# Side-chain changes in a minibinder against an Endozoicomonas Hpt domain

A lone histidine stands out in the mostly helical binding site of the target, an Hpt domain-containing protein from Endozoicomonas. The site also offers glycines, nonpolar side chains and charges of both signs. Variants of an 82-residue minibinder were each compared with the best design so far, called the baseline. Structures and outcomes alike were computed, with every verdict drawn from a predicted interface rather than an assay.

Target sequence: MLNLENLNQVVDGDETLLEELLSTFFQSTREDILNLKTAVNNHQNALIVSFAHRIKGGAAIVGADQLASLAGDLEYSGQQIESERYEPLFLKLHDSFKSIEAHYPNL

Starting binder: MKKELREKVEKVLKKAVKTYAQWWIAKRRGDPSSKNYDEPIEKYIKEVKEALELAENEENKDEEIIKELKFILDLLENVGND

The two are predicted to dock like this:
């Protein structure tokens, strides 16, 4: 879930910035999730860290706290090479993002 | 928290968050202008740290604004990790 009240405070009423931020968040996160899925399937530890980090940053800005937390856990798991956690964490991360997308179908 | 300090801290917080958001958008779009934010981001790291220190030293602390300052500081300090 995005915190829209927090987002409006972040952008200080700048509707153009808010639109750019939301559009960039959804497009970038869709791309990063696709790349993260491939990295998880191929056990590419450095790429898991990189794409999880990118998702975490975007999620933090828009106030998607669960997504940010899951992305942080996967980033940490990649840094520690905890391979057994990769797929379970990715599935939870992807489900969290799909839940957010369902609430903003035009984005 | 004193009114004047709150106003100063809130102004710094708003500018820091807006600067970070603009950098992030540019960075994710592959826009080389994202590098134009290196100097402003470094400036706001310093200002947010100062604001945080002042806010933490208040006798009647506003824990929510302290949490927000720590939040944006973490984001700003991790710009180089992207």
């Amino acid at each position: 879930m995005l915190n829209l009240e927090n987002l409006n405070q972040v952008v200080d009423g700048d509707e153009t910035l808010l639109e750019e931020l939301l559009s960039t968040f959804f497009q970038s996160t869709r791309e990063d999730i696709l790349n993260l899925k491939t990295a998880v399937n191929n056990h590419q530890n450095a790429l898991i860290v990189s794409f999880a980090h990118r998702i975490k940053g975007g999620a933090a800005i828009v106030g998607a706290d669960q997504l940010a937390s899951l992305a942080g856990d996967l980033e940490y798991s990649g840094q520690q090479i905890e391979s057994e956690r990769y797929e379970p964490l990715f599935l939870k991360l992807h489900d969290s993002f799909k839940s957010i997308e369902a609430h903003y179908p035009n984005l | 928290m004193k009114k004047e300090l709150r106003e100063k801290v809130e102004k710094v917080l708003k500018k820091a968050v807006k600067t970070y958001a603009q950098w992030w958008i540019a960075k994710r779009r592959g826009d080389p202008s994202s590098k134009n934010y290196d100097e402003p981001i470094e400036k706001y790291i310093k200002e947010v740290k100062e604001a945080l220190e002042l806010a933490e030293n208040e006798e009647n602390k506003d824990e929510e604004i302290i949490k927000e300052l720590k939040f944006i500081l973490d984001l700003l300090e991790n710009v180089g990790n992207d």

## 1. K18A, N81H and D82H

Together, K18A, N81H and D82H lowered predicted affinity and were not kept. In binder helix 1, Lys18 had formed a salt bridge with target Asp14 and rested against Leu17, whereas alanine only grazed target Val10. Binder positions 81 and 82 made little contact before or after. Losing the lysine contacts may have mattered, but no mutation was tested alone.

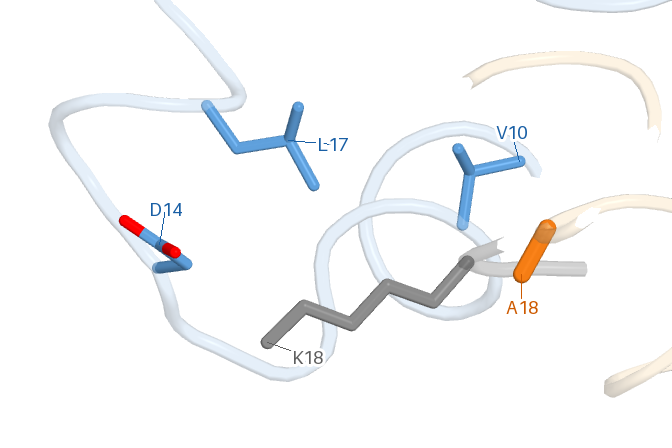
K18A is shown with the old side chain in gray, the new one in orange, and target Val10, Asp14 and Leu17 in blue. Only one of the repeated predictions is pictured each time, with dashes for its possible hydrogen bonds; only those that persist from model to model count as bonds in the text.

## 2. W24Y

With W24Y, predicted affinity rose, and this candidate became the baseline. The helix 1 tyrosine retained tryptophan's packing against target Leu21, Thr24, Phe25 and Gly58, but not Ile61. Binder Ala21 also came against target Leu21, and binder Lys14 against target Asp12. The smaller ring may have let the helix settle more snugly.

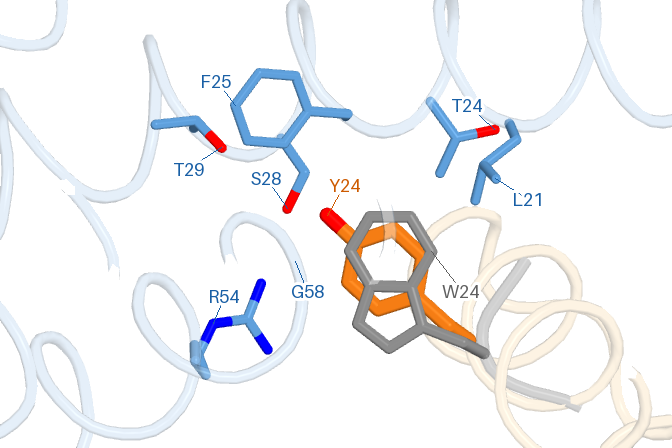
W24Y is shown among target Leu21, Thr24, Phe25 and Gly58.

## 3. V17L

V17L left predicted affinity about the same and was not adopted. Both side chains leaned from helix 1 onto target Val10, so the extra nonpolar bulk found no new partner.

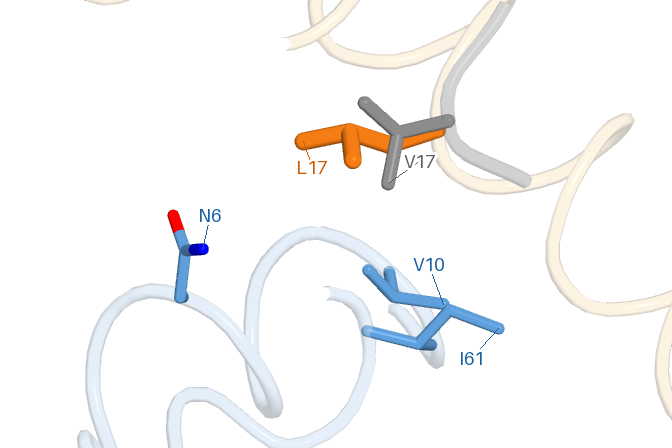
V17L appears beside target Asn6, Val10 and Ile61.

## 4. V17Q

The modelled interaction got stronger with V17Q, which was carried forward. Glutamine preserved the contact with target Val10, reached Ile61 and hydrogen-bonded to Gln9. Since leucine had made no difference, the amide or its longer reach probably mattered more than bulk.

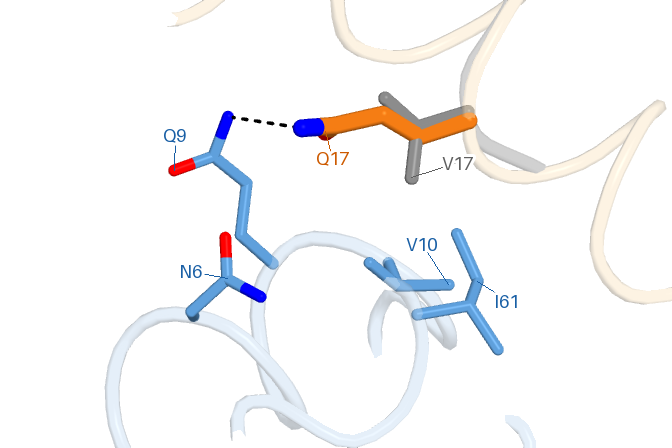
V17Q is shown with target Asn6, Gln9, Val10 and Ile61.

## 5. D74E

Predicted affinity held steady with D74E, and the baseline stayed. Either acid on binder helix 3 formed a salt bridge with target Lys56, suggesting that this pairing tolerated a longer side chain. A bridge between binder Asp82 and target Arg54 disappeared without evident cost.

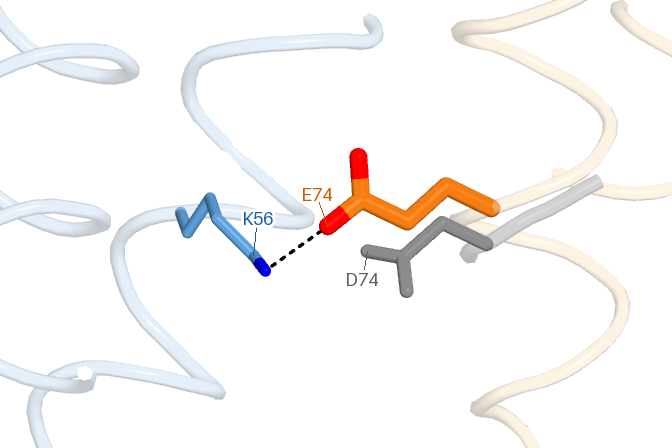
D74E is shown next to target Lys56.

## 6. Y24S

Predicted affinity fell sharply with Y24S, so tyrosine stayed. Serine made no stable contact where the ring had met target Leu21, Thr24, Phe25 and Gly58. Binder Gln17 also lost target Ile61, and binder Asn78 lost its backbone hydrogen bond to target His53. New hydrogen bonds from binder Arg28 to target Ser28 and the Arg54 backbone did not compensate. A glycine leaves room on a helix surface, and serine was probably too small to fill the space over target Gly58.

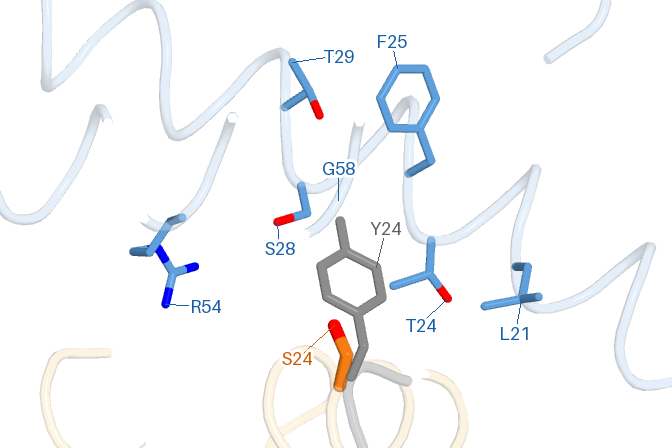
Y24S appears among target Leu21, Thr24, Phe25 and Gly58.

## 7. K18R

K18R made no appreciable difference to the modelled interaction and was set aside. In this baseline, binder Lys18 simply lay against target Leu17. Arginine kept that contact, adding a salt bridge to target Asp14 and a hydrogen bond to the Val11 backbone. These additions did not explain the flat result, although polar bonds often gain little when they compete with water.

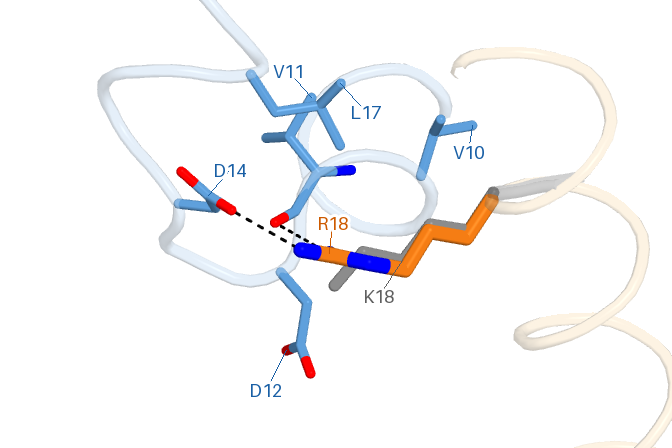
K18R is shown with target Val11, Asp14 and Leu17.

## 8. E68N

The E68N candidate had much the same predicted affinity as the baseline and was not retained. The helix 3 glutamate had only brushed target Asn6, and asparagine found no lasting partner, so there was apparently little to lose.

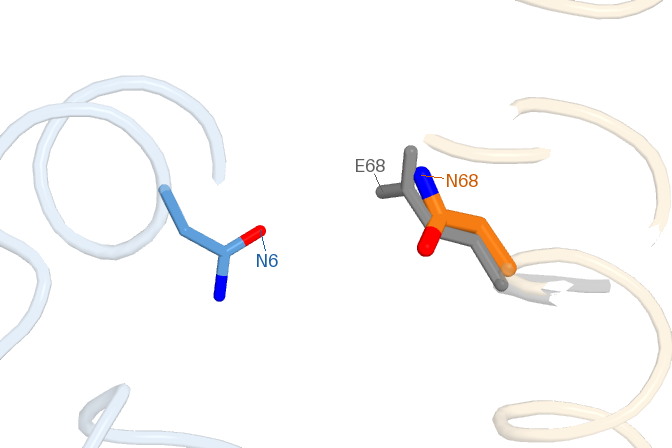
E68N is shown near target Asn6.

## 9. R28E

R28E weakened the modelled interaction and was dropped. On helix 1, arginine had packed against target Thr24, Ser28 and Arg54, despite sharing the last one's charge. Glutamate formed a salt bridge with target Arg54 and a hydrogen bond to Ser28, but sat near the negatively charged Asp32. Binder Asn78 also lost its backbone bond to target His53, and binder Asp82 its bridge to target Arg54. The new repulsion and these losses may have outweighed the gains.

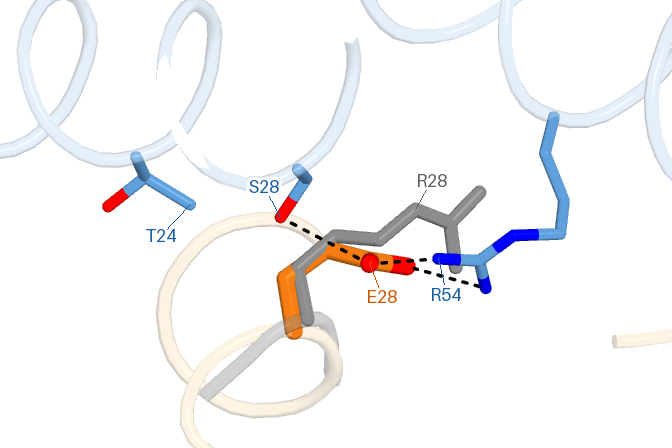
R28E appears with target Thr24, Ser28 and Arg54.

## 10. L13N, Y24Q and R29E

Predicted affinity was far lower with L13N, Y24Q and R29E, and none was kept. The binder could not be placed reliably, leaving its new contacts unknown. Binder Leu13 had only skimmed target Gln9, but Tyr24 had supplied the ring over target Gly58, and binder Arg29 had a salt bridge to target Glu20 and a hydrogen bond to Thr24. Removing the ring and reversing the charge were both plausible causes.

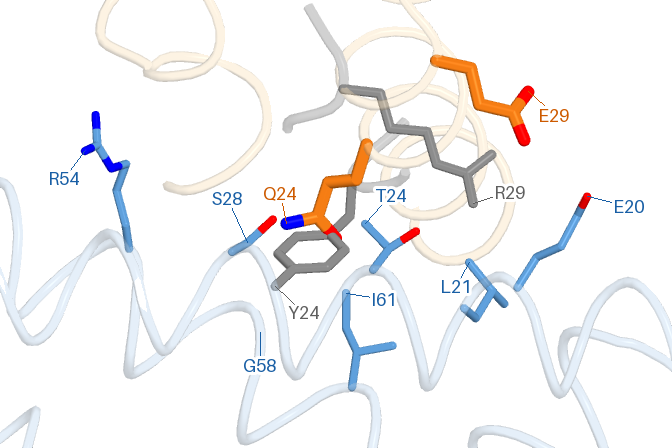
Y24Q and R29E are shown with target Glu20, Leu21, Thr24 and Gly58.

## 11. I25Y

I25Y raised predicted affinity and gave a new baseline. Isoleucine on helix 1 had touched target Glu20 and Leu21; tyrosine extended this packing to Leu17 and Thr24 and hydrogen-bonded to Glu20. Nearby contacts shifted, with target Ile61 now meeting binder Tyr24 and no longer Gln17. A broad ring with a polar tip plausibly suited this partly nonpolar, partly acidic patch.

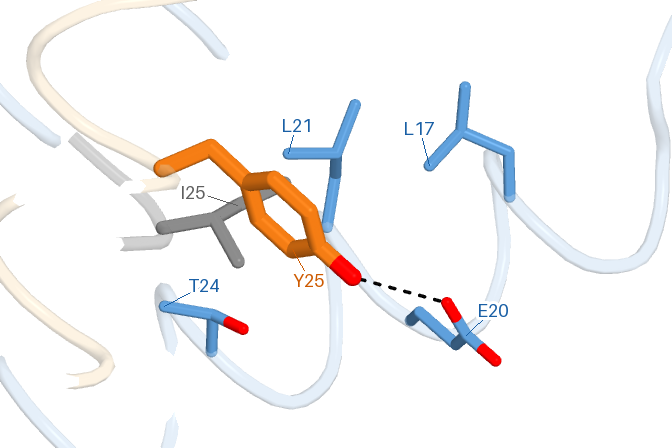
I25Y is shown beside target Leu17, Glu20, Leu21 and Thr24.

## 12. Y24I, D74W and N78H

Combining Y24I, D74W and N78H made the modelled interaction much weaker, and the baseline stood. Beforehand, binder Tyr24 had contacted target Gly58 and Ile61, binder Asp74 had paired with target Lys56, and binder Asn78 had rested on target His53. No dependable arrangement emerged for the candidate. Loss of the ring fitted the Y24S result, but the helix 3 mutations could also have contributed.

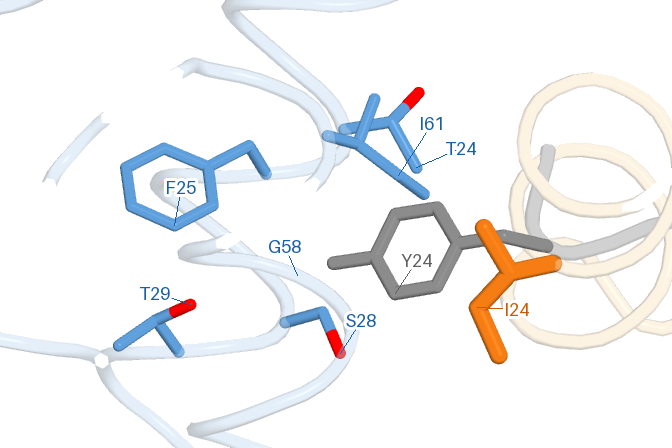
Y24I is laid onto the earlier design's pose, with target Thr24, Phe25, Gly58 and Ile61.

## 13. Y25I, F71I and N78G

Predicted affinity was higher with Y25I, F71I and N78G, and all were carried forward. Binder Ile25 returned to its narrower contact with target Glu20 and Leu21. On helix 3, Ile71 scarcely reached target Ala60, where phenylalanine had packed against both Lys56 and Ala60. Binder Gly78 replaced asparagine's packing on target His53 with a backbone hydrogen bond.

Because Y25I undid a favorable mutation, the gain probably came from helix 3, where smaller residues may have eased the fit. The contributions of F71I and N78G were not separated.

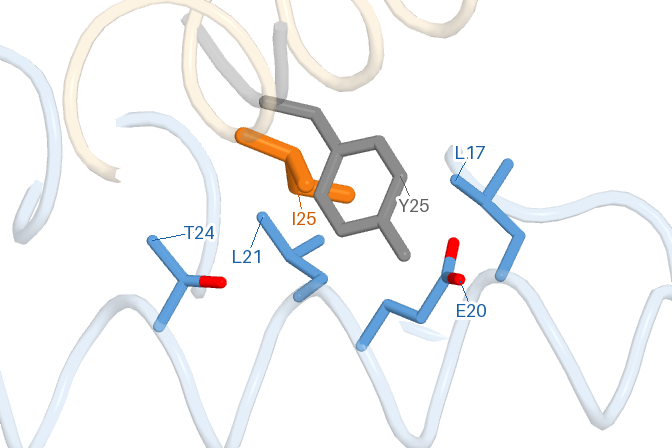
Y25I appears with target Leu17, Glu20, Leu21 and Thr24.

## 14. K18W

With K18W, predicted affinity was essentially unchanged, so lysine remained. Its packing against target Leu17 gave way to glancing contacts with Val10 and Leu17. As with K18R, the position appeared tolerant.

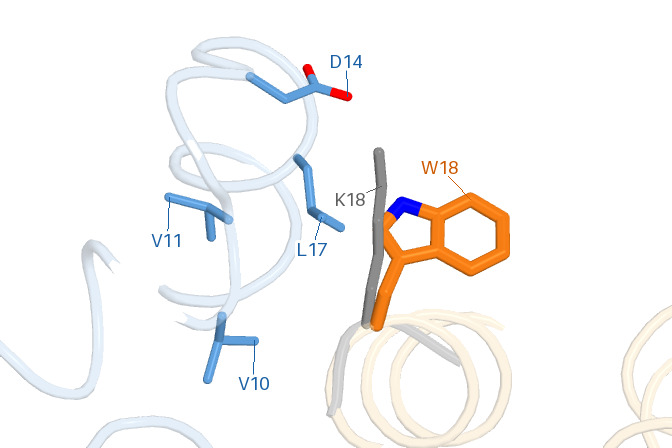
K18W is shown near target Val10, Val11, Asp14 and Leu17.

## 15. N81L

N81L neither strengthened nor weakened the modelled interaction appreciably and was not kept. Both residues lay against target His53 from the end of helix 3. Binder Asp82 lost its hydrogen bond to that histidine, with no apparent net penalty.

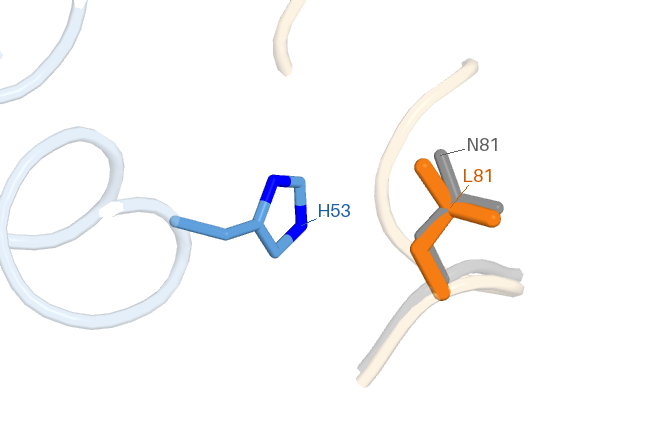
N81L is shown beside target His53.

## 16. A21I

Predicted affinity stayed level with A21I, leaving the baseline in place. The helix 1 alanine had touched only target Leu21, while isoleucine also reached Leu17 and Ile61. Binder Lys14 gained contacts, including a salt bridge to target Asp12, but binder Gln17 and Glu68 lost their hydrogen bonds to target Gln9. Gains and losses may have cancelled.

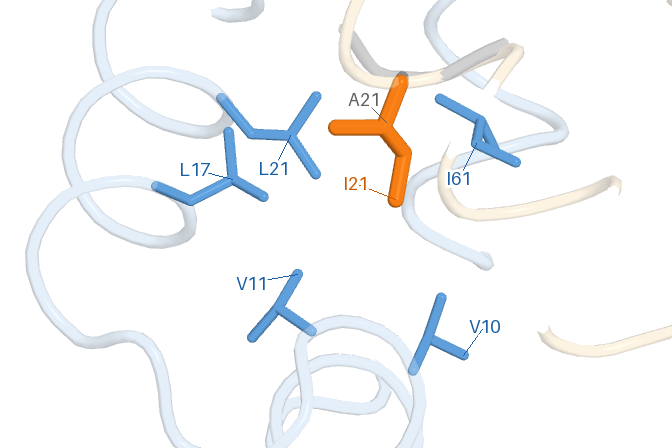
A21I appears among target Val10, Leu17, Leu21 and Ile61.

## 17. A21E

A21E caused a large fall in predicted affinity and was discarded. Glutamate reached beyond target Leu21 to Val10 and Ile61, probably burying a charge among nonpolar groups. Binder Gln17 and Lys14 lost their contacts with target Gln9, and binder Tyr20 lost target Gly57.

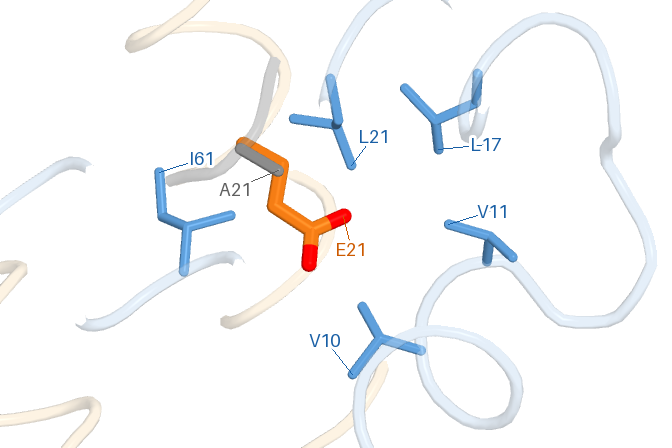
A21E is shown with target Val10, Leu17, Leu21 and Ile61.

## 18. A21W

The modelled interaction got far weaker with A21W, so alanine was retained. Tryptophan contacted target Leu7, Val10, Val11 and Ile61 as well as Leu21, yet the same contacts with target Gln9 and Gly57 disappeared as with glutamate. Given that isoleucine was tolerated, the large ring probably exceeded the available space.

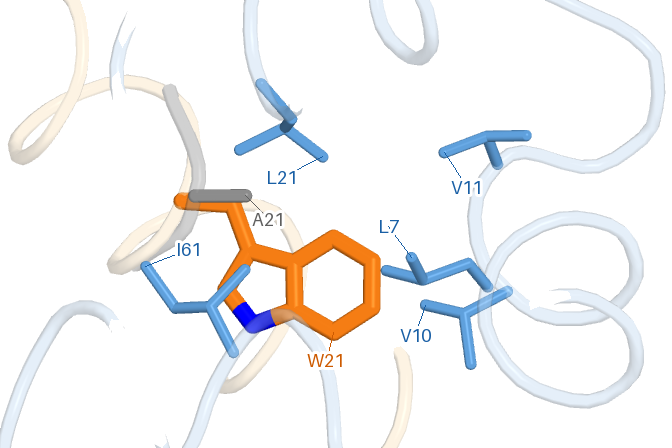
A21W appears among target Leu7, Val10, Val11, Leu21 and Ile61.

## The resulting design

Candidate 13 was the best overall, with far higher predicted affinity than the start and a confidently modelled interface. It carried V17Q, W24Y, F71I and N78G.

Final sequence: MKKELREKVEKVLKKAQKTYAQWYIAKRRGDPSSKNYDEPIEKYIKEVKEALELAENEENKDEEIIKELKIILDLLEGVGND

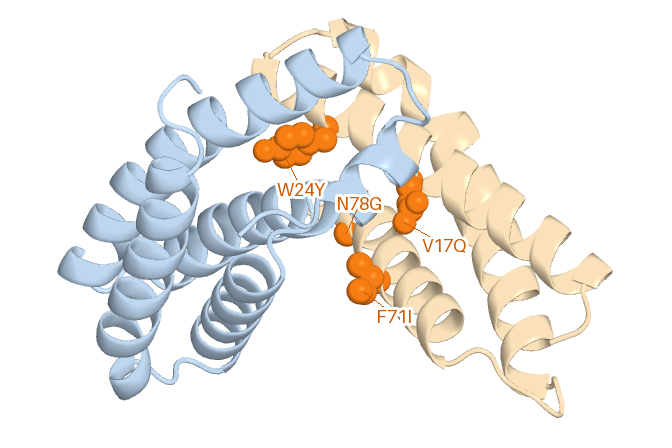
The whole final complex is shown with the target in pale blue, the binder in pale orange and the side chains that differ from the start as orange spheres.

## What the predictions favored

Binder helix 1 carried most of the interface. The predictions favored an aromatic ring at position 24, tyrosine over tryptophan, against target Leu21, Thr24, Phe25 and Gly58, and glutamine at 17 within reach of target Gln9. Binder position 25 accepted isoleucine, although tyrosine did better as a single mutation and was never tried with Ile71 and Gly78. Arginine was preferred to glutamate at 28, and binder Arg29, never changed alone, paired with target Glu20.

On helix 3, the favored design combined Ile71 with Gly78, whose backbone bonded to target His53, while either acid at binder position 74 suited target Lys56. The predictions argued against removing the ring at 24, making 28 acidic, or placing an acid or a bulky ring at 21, where alanine or isoleucine fitted the nonpolar surface.